Student: The target is an AbiEii/AbiGii toxin family nucleotidyl transferase from Halomonas, possibly just one domain.

Target sequence: MFTRPHHKAIEAILNKFDPDFLRDSNILFGGGTRIALELHEFRESVDIDLFCIGKEAYRAARSTVTNISLGKLLRQGEKLPLWDNRDIRADRDAIRALLDGPERPIKLEIINFANDGLMPDTQQTYFPIPCVNHEGCFATKLTANADR

Starting minibinder: QPMSLEELYKEVKKIGNISPETAALLVSVAALIAEDAKKKDDDKISDEDIKELEDAMKKLNIDSPELLELMKRFIEEKLSQ

A model of the two together, with the target as the first chain:
């Protein structure tokens, strides 16, 4: 159970996703929030990063997304709390949305990670959706540093 | 001399005598702290950043002043760029 208000909001959002669709589509929760939450909220995090791994994953995610809905990415009957009713945006690189948070929006990115380098964490039971393993989280930091 | 994130990973594994998975997680923590400090336009590691780093190491069951100083140096070099 998370204690920080932003992390409680993120937990609620993660629980809206359909874990079977994410697993079957090779879409994995990663990034800094995955790390911060696993390490007992050692710092505040306000982003959710999902990584679409391989050629087909982003296509699967993109095919069910509209300007107001993530479609089958979410469990049946679930609805995203879009911040200020702003549209979901998608391009070749990512699906992006701003979601309601306690004091500021939570940034959701569903990222087209076309190469096959990231692996799931098959041992974790902490999160309700599939996650990138720890070495994969590090690998995505290497990619971000190279772009700077 | 500035250290790359990959070089930091190798040094952390060696100094800490820890698994590749734990080293990856610790190095990712340092990268996260550095990224956020740079976005805030900080020019030095803050006391809060040090405490966050210490807390993360404690949760990973790592008690190594040598690793802590290595991580702090990495972050400081990033902020000076």

How does the binder sit?

Tutor: All structures and outcomes here are computed, with no experimental check. Binder helix 1 rests L5 and Y9 against target F138. Helix 2 runs from target H134 to F42, with salt bridges from binder E35 to target K141 and binder D36 to target R43. Helix 3 covers the target's L39 to R43 loop, where binder E52 also pairs with R43.

Student: What does K59E in helix 3 do?

Tutor: It is predicted to bind more tightly and becomes the incumbent. Glutamate lies against target L39 and H40 just as lysine does, so contacts alone don't explain the gain. An acid may suit the histidine better.

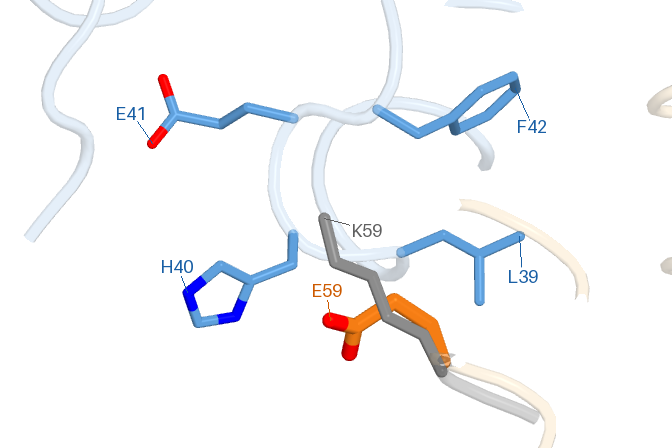
K59E near target L39, H40 and F42, with the old side chain gray, the new one orange and target residues blue. Dashes in these pictures mark polar contacts in a single prediction; only those that persist from model to model count as bonds in the text.

Student: And D36N, A56G and E59P?

Tutor: This candidate scores below the incumbent. Binder N36 hydrogen-bonds to target R43 but cannot form a salt bridge, and G56 only grazes target F42. Glycine and proline may also destabilize helix 3.

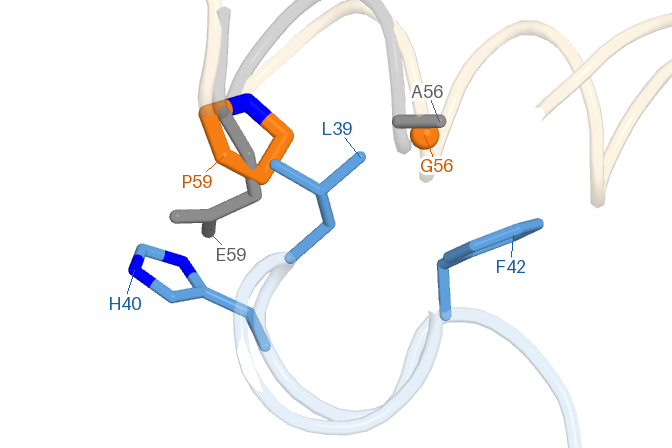
E59P and A56G near target L39, H40 and F42.

Student: What about E35L, A56N and E59L?

Tutor: The modelled interaction gets far weaker, with no reliable placement of the binder. E35L removes the charge paired with target K141, and A56N puts a polar group by target F42. Either might contribute.

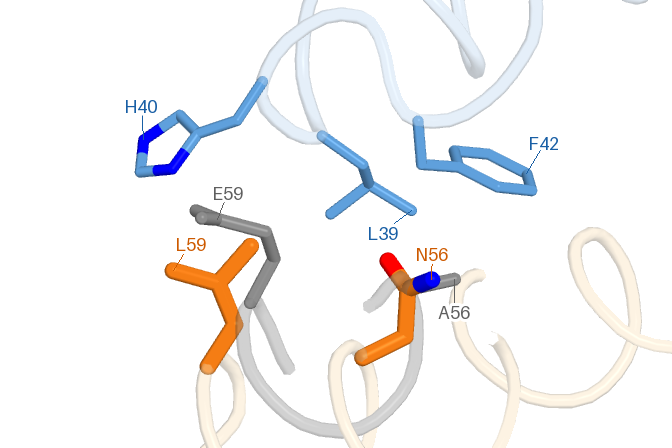
E59L and A56N near target L39, H40 and F42.

Student: How do E21H, A31E and L32Y in helix 2 fare?

Tutor: They are predicted to be strongly deleterious, and the binding position becomes uncertain. In the incumbent, binder L32 nestles against target G32, I35 and K141. Tyrosine may be too bulky there, though it isn't tested alone.

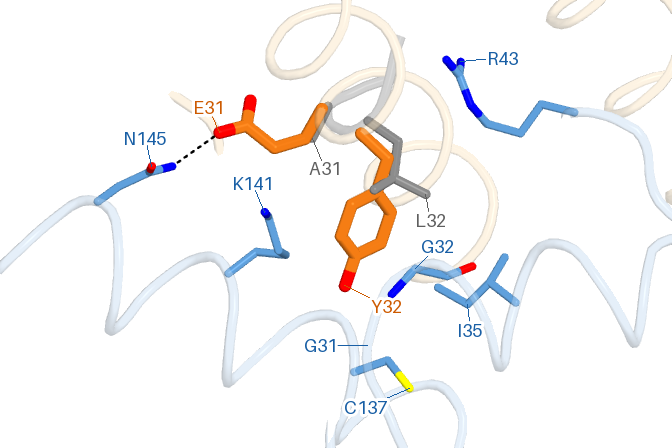
L32Y and A31E near target G32, I35 and K141.

Student: Suppose we take E21R, I33F and E52L?

Tutor: That scores far below the incumbent, without a trustworthy docked structure. It gives up both glutamates, which engage target H134 and R43, and adds a large ring near R43. The effects can't be separated.

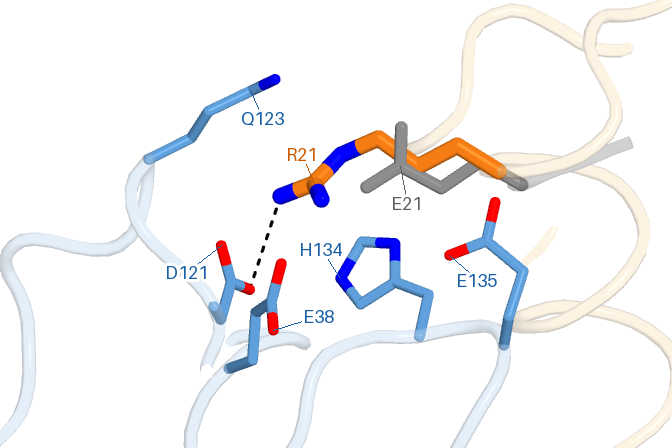
E21R near target H134 and E135.

Student: What happens with L5Y, Y9F and V29W?

Tutor: The binder is predicted to bind far more weakly, and its placement is unresolved. Binder L5 normally meets target K141, L142 and N145, Y9 meets F138, and V29 meets F42. Larger rings at 5 and 29 could crowd those surfaces.

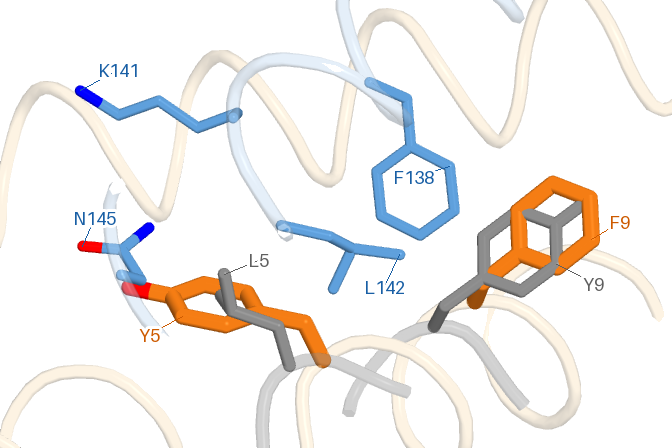
L5Y and Y9F near target F138, K141 and L142.

Student: And E6L, E21T and E59W?

Tutor: The set is predicted to be neutral, so the incumbent stays. Binder T21 hydrogen-bonds to target E135 instead of H134 and removes a clash of like charges. W59 keeps target H40 but loses L39, while L6 only brushes the target. Gains and losses may cancel.

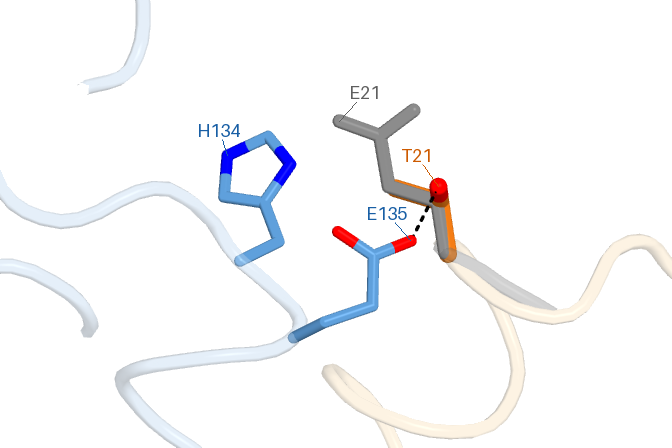
E21T near target H134 and E135.

Student: How about E21S, A31S and K78E?

Tutor: The modelled interaction gets stronger, and all three carry forward. Binder S21 keeps the hydrogen bond to target H134 without placing an acid beside target E135, which plausibly helps. S31 gains contact with target K141, while E78 in helix 4 makes no lasting contact.

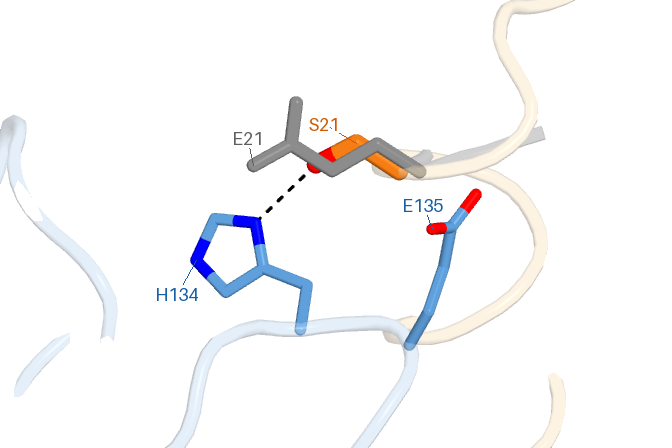
E21S near target H134 and E135.

Student: What do E52R, D55R and E59D do to helix 3?

Tutor: They are predicted to be deleterious. Binder R52 loses the salt bridge to target R43 and most contact with F42, and R55 finds no partner. The shorter D59 still hydrogen-bonds to target H40 but misses L39. Thinner coverage of this loop may be the cost.

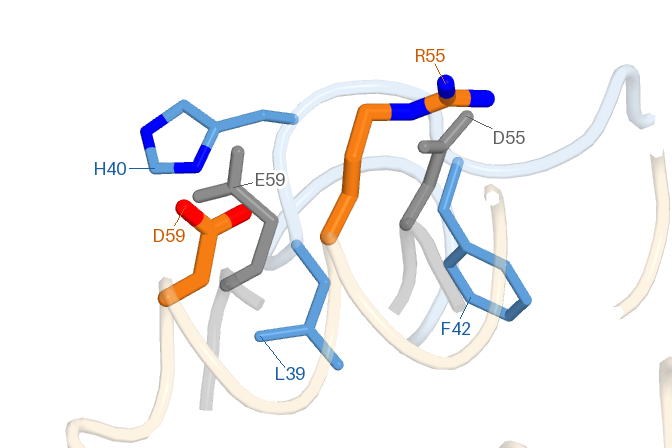
E59D and D55R near target L39, H40 and F42.

Student: And S21Q, V29F and E59L?

Tutor: The candidate scores far below the incumbent and has no dependable binding position. It replaces hydrogen-bond partners of target H134 and H40 and enlarges the residue against F42. Both aromatics at binder 29 accompany large losses, which suggests limited room without proving it.

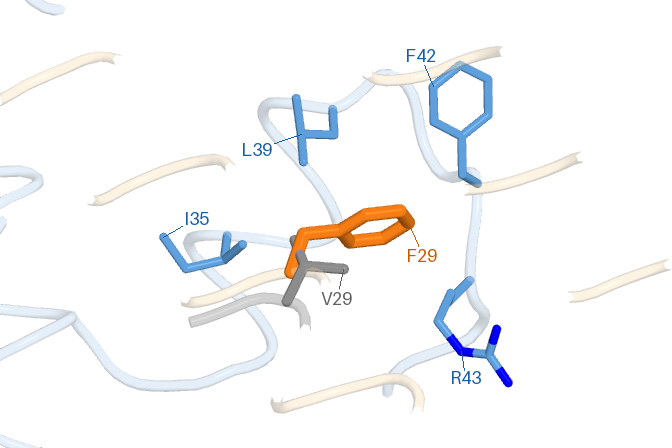
V29F near target I35, L39, F42 and R43.

Student: What of I45V, in a binder loop, with E52K and E59H?

Tutor: Together they are predicted to bind far more weakly. Position 45 stays off the interface. Binder K52 loses target R43 and scarcely reaches F42, H59 retains only H40, and A56 slips off F42. Again the target loop is less well covered.

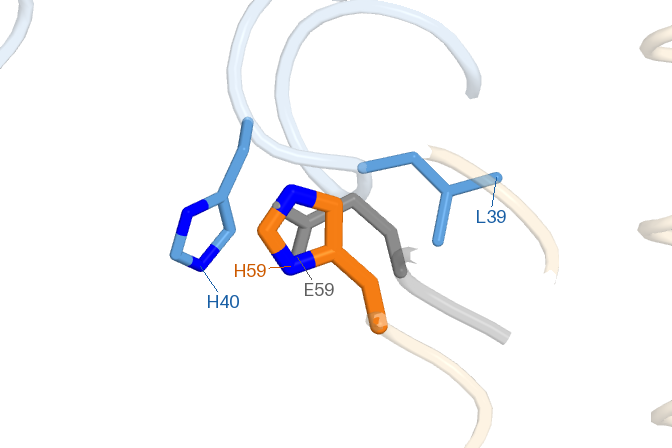
E59H near target L39 and H40.

Student: How do E6M and V27A compare?

Tutor: The pair is predicted to be beneficial and joins the incumbent. Binder M6 settles on target L142, which glutamate hardly reaches. A27 keeps target F138, and L5 now touches it too. Better nonpolar packing may outweigh the lost hydrogen bond from binder E59 to target H40.

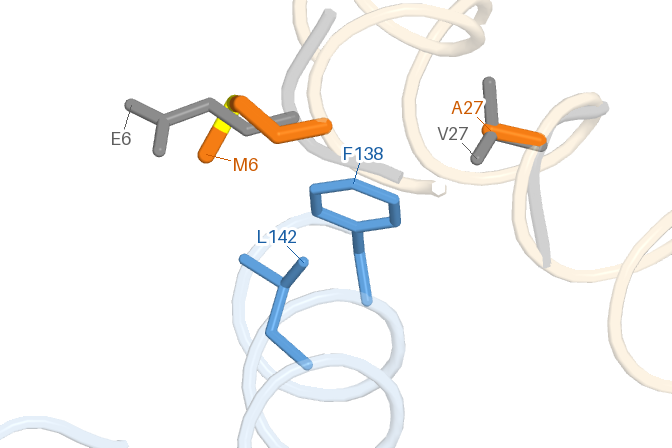
E6M and V27A near target F138 and L142.

Student: Then M6Y, I33Q and E52W?

Tutor: The modelled interaction gets much weaker. Binder Y6 keeps target L142 and Q33 meets F42. W52 spreads over target H40, E41 and F42 but loses the R43 salt bridge, while A56 leaves F42 and E59 leaves L39. The large ring may displace its neighbors.

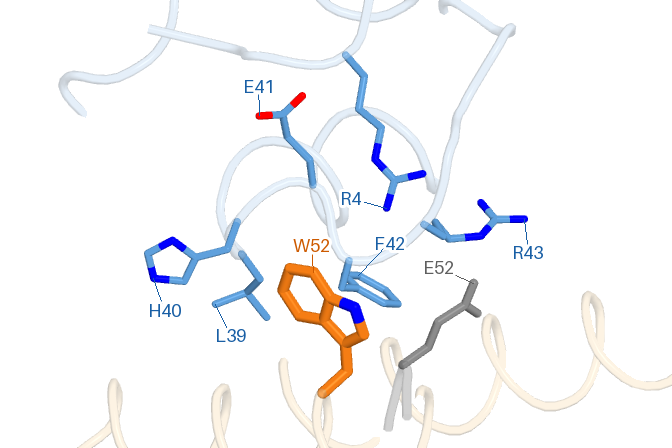
E52W near target H40, E41, F42 and R43.

Student: What about L5F, A56I and L60M?

Tutor: They score below the incumbent. Binder F5 and I56 keep their target partners, but M60 barely reaches target L39, E59 loses it, and E52 stops lying against F42 and R43. Perhaps the added bulk shifts helix 3.

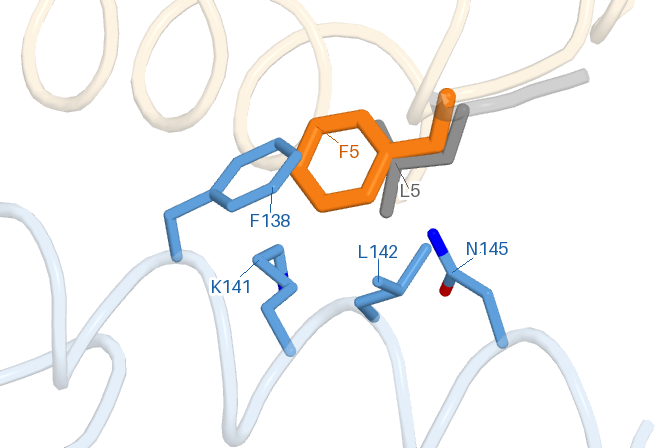
L5F near target F138, K141 and L142.

Student: And S28I, E52K and D55I?

Tutor: This candidate is predicted to bind more tightly and takes over as incumbent. Binder I28 sits against target I35, C137 and F138, which serine only skims, and I55 covers target H40 and F42. K52 touches F42 but gives up the R43 salt bridge. Since E52K also appears in a much weaker candidate, the isoleucines are the likelier source of the gain.

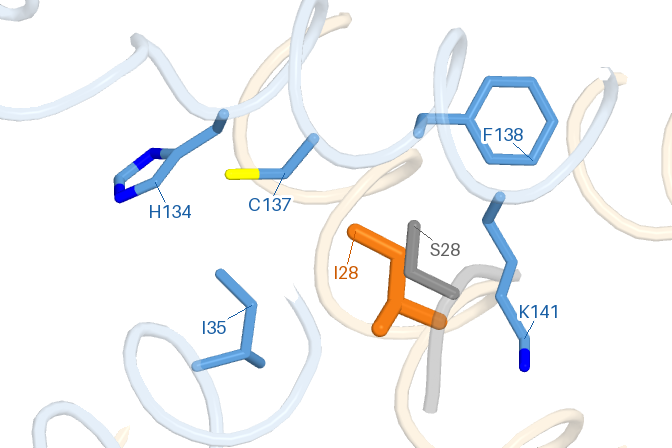
S28I near target I35, C137 and F138.

Student: What do A24S, I33V and K38E do?

Tutor: They are predicted to be beneficial and are kept. Binder S24 trades target E135 for H134 while retaining F138, V33 stays on target F42, and binder E38 has no persistent contact. These small changes don't clearly explain the gain.

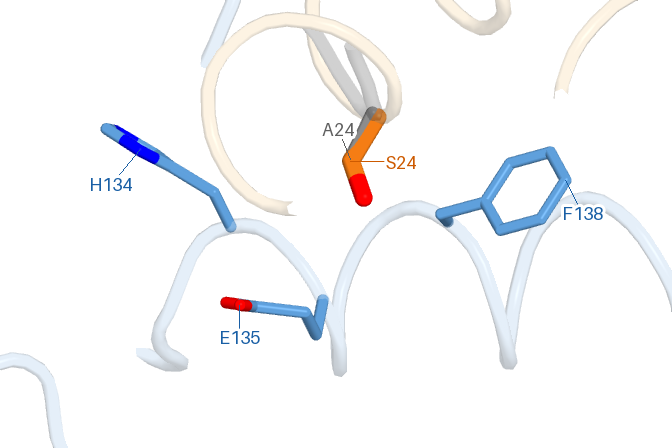
A24S near target H134, E135 and F138.

Student: Which design is best overall?

Tutor: That one. It scores far above the start, with a confidently predicted interface.

Final sequence: QPMSLMELYKEVKKIGNISPSTASLLAIVASLVAEDAEKKDDDKISDEDIKKLEIAMKELNIDSPELLELMKRFIEEELSQ

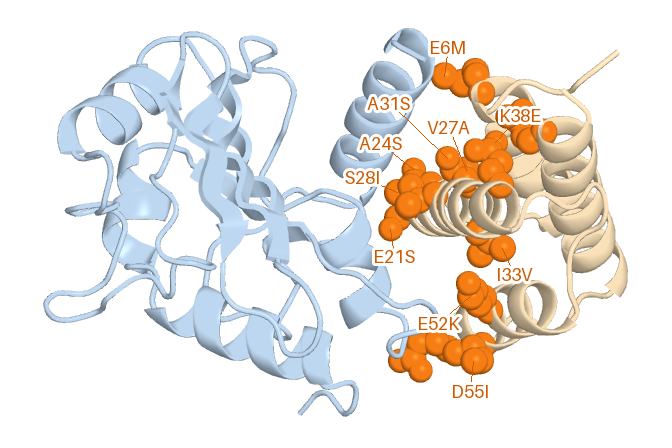
The final complex, with the target pale blue, the binder pale orange and side chains that differ from the start as orange spheres.

Student: So what does this target want?

Tutor: The predictions favor modest nonpolar side chains over two patches. Binder L5, M6, A27 and I28, together with Y9, cover the target surface around F138 and L142. Binder V29, L32, V33, I55, A56 and L60 cover the loop bearing target L39 and F42.

At the edges, they favor small polar residues at binder 21 and 24 near target H134, glutamate at 59 by target H40, and acids at 35 and 36 for target K141 and R43. The salt bridge from binder 52 appears dispensable when packing improves nearby.

They disfavor new aromatics at binder 5, 29, 32 and 52, glycine or proline in helix 3, and changes that uncover target L39 and F42. Most substitutions come in groups, so these preferences are inferences; only K59E is isolated.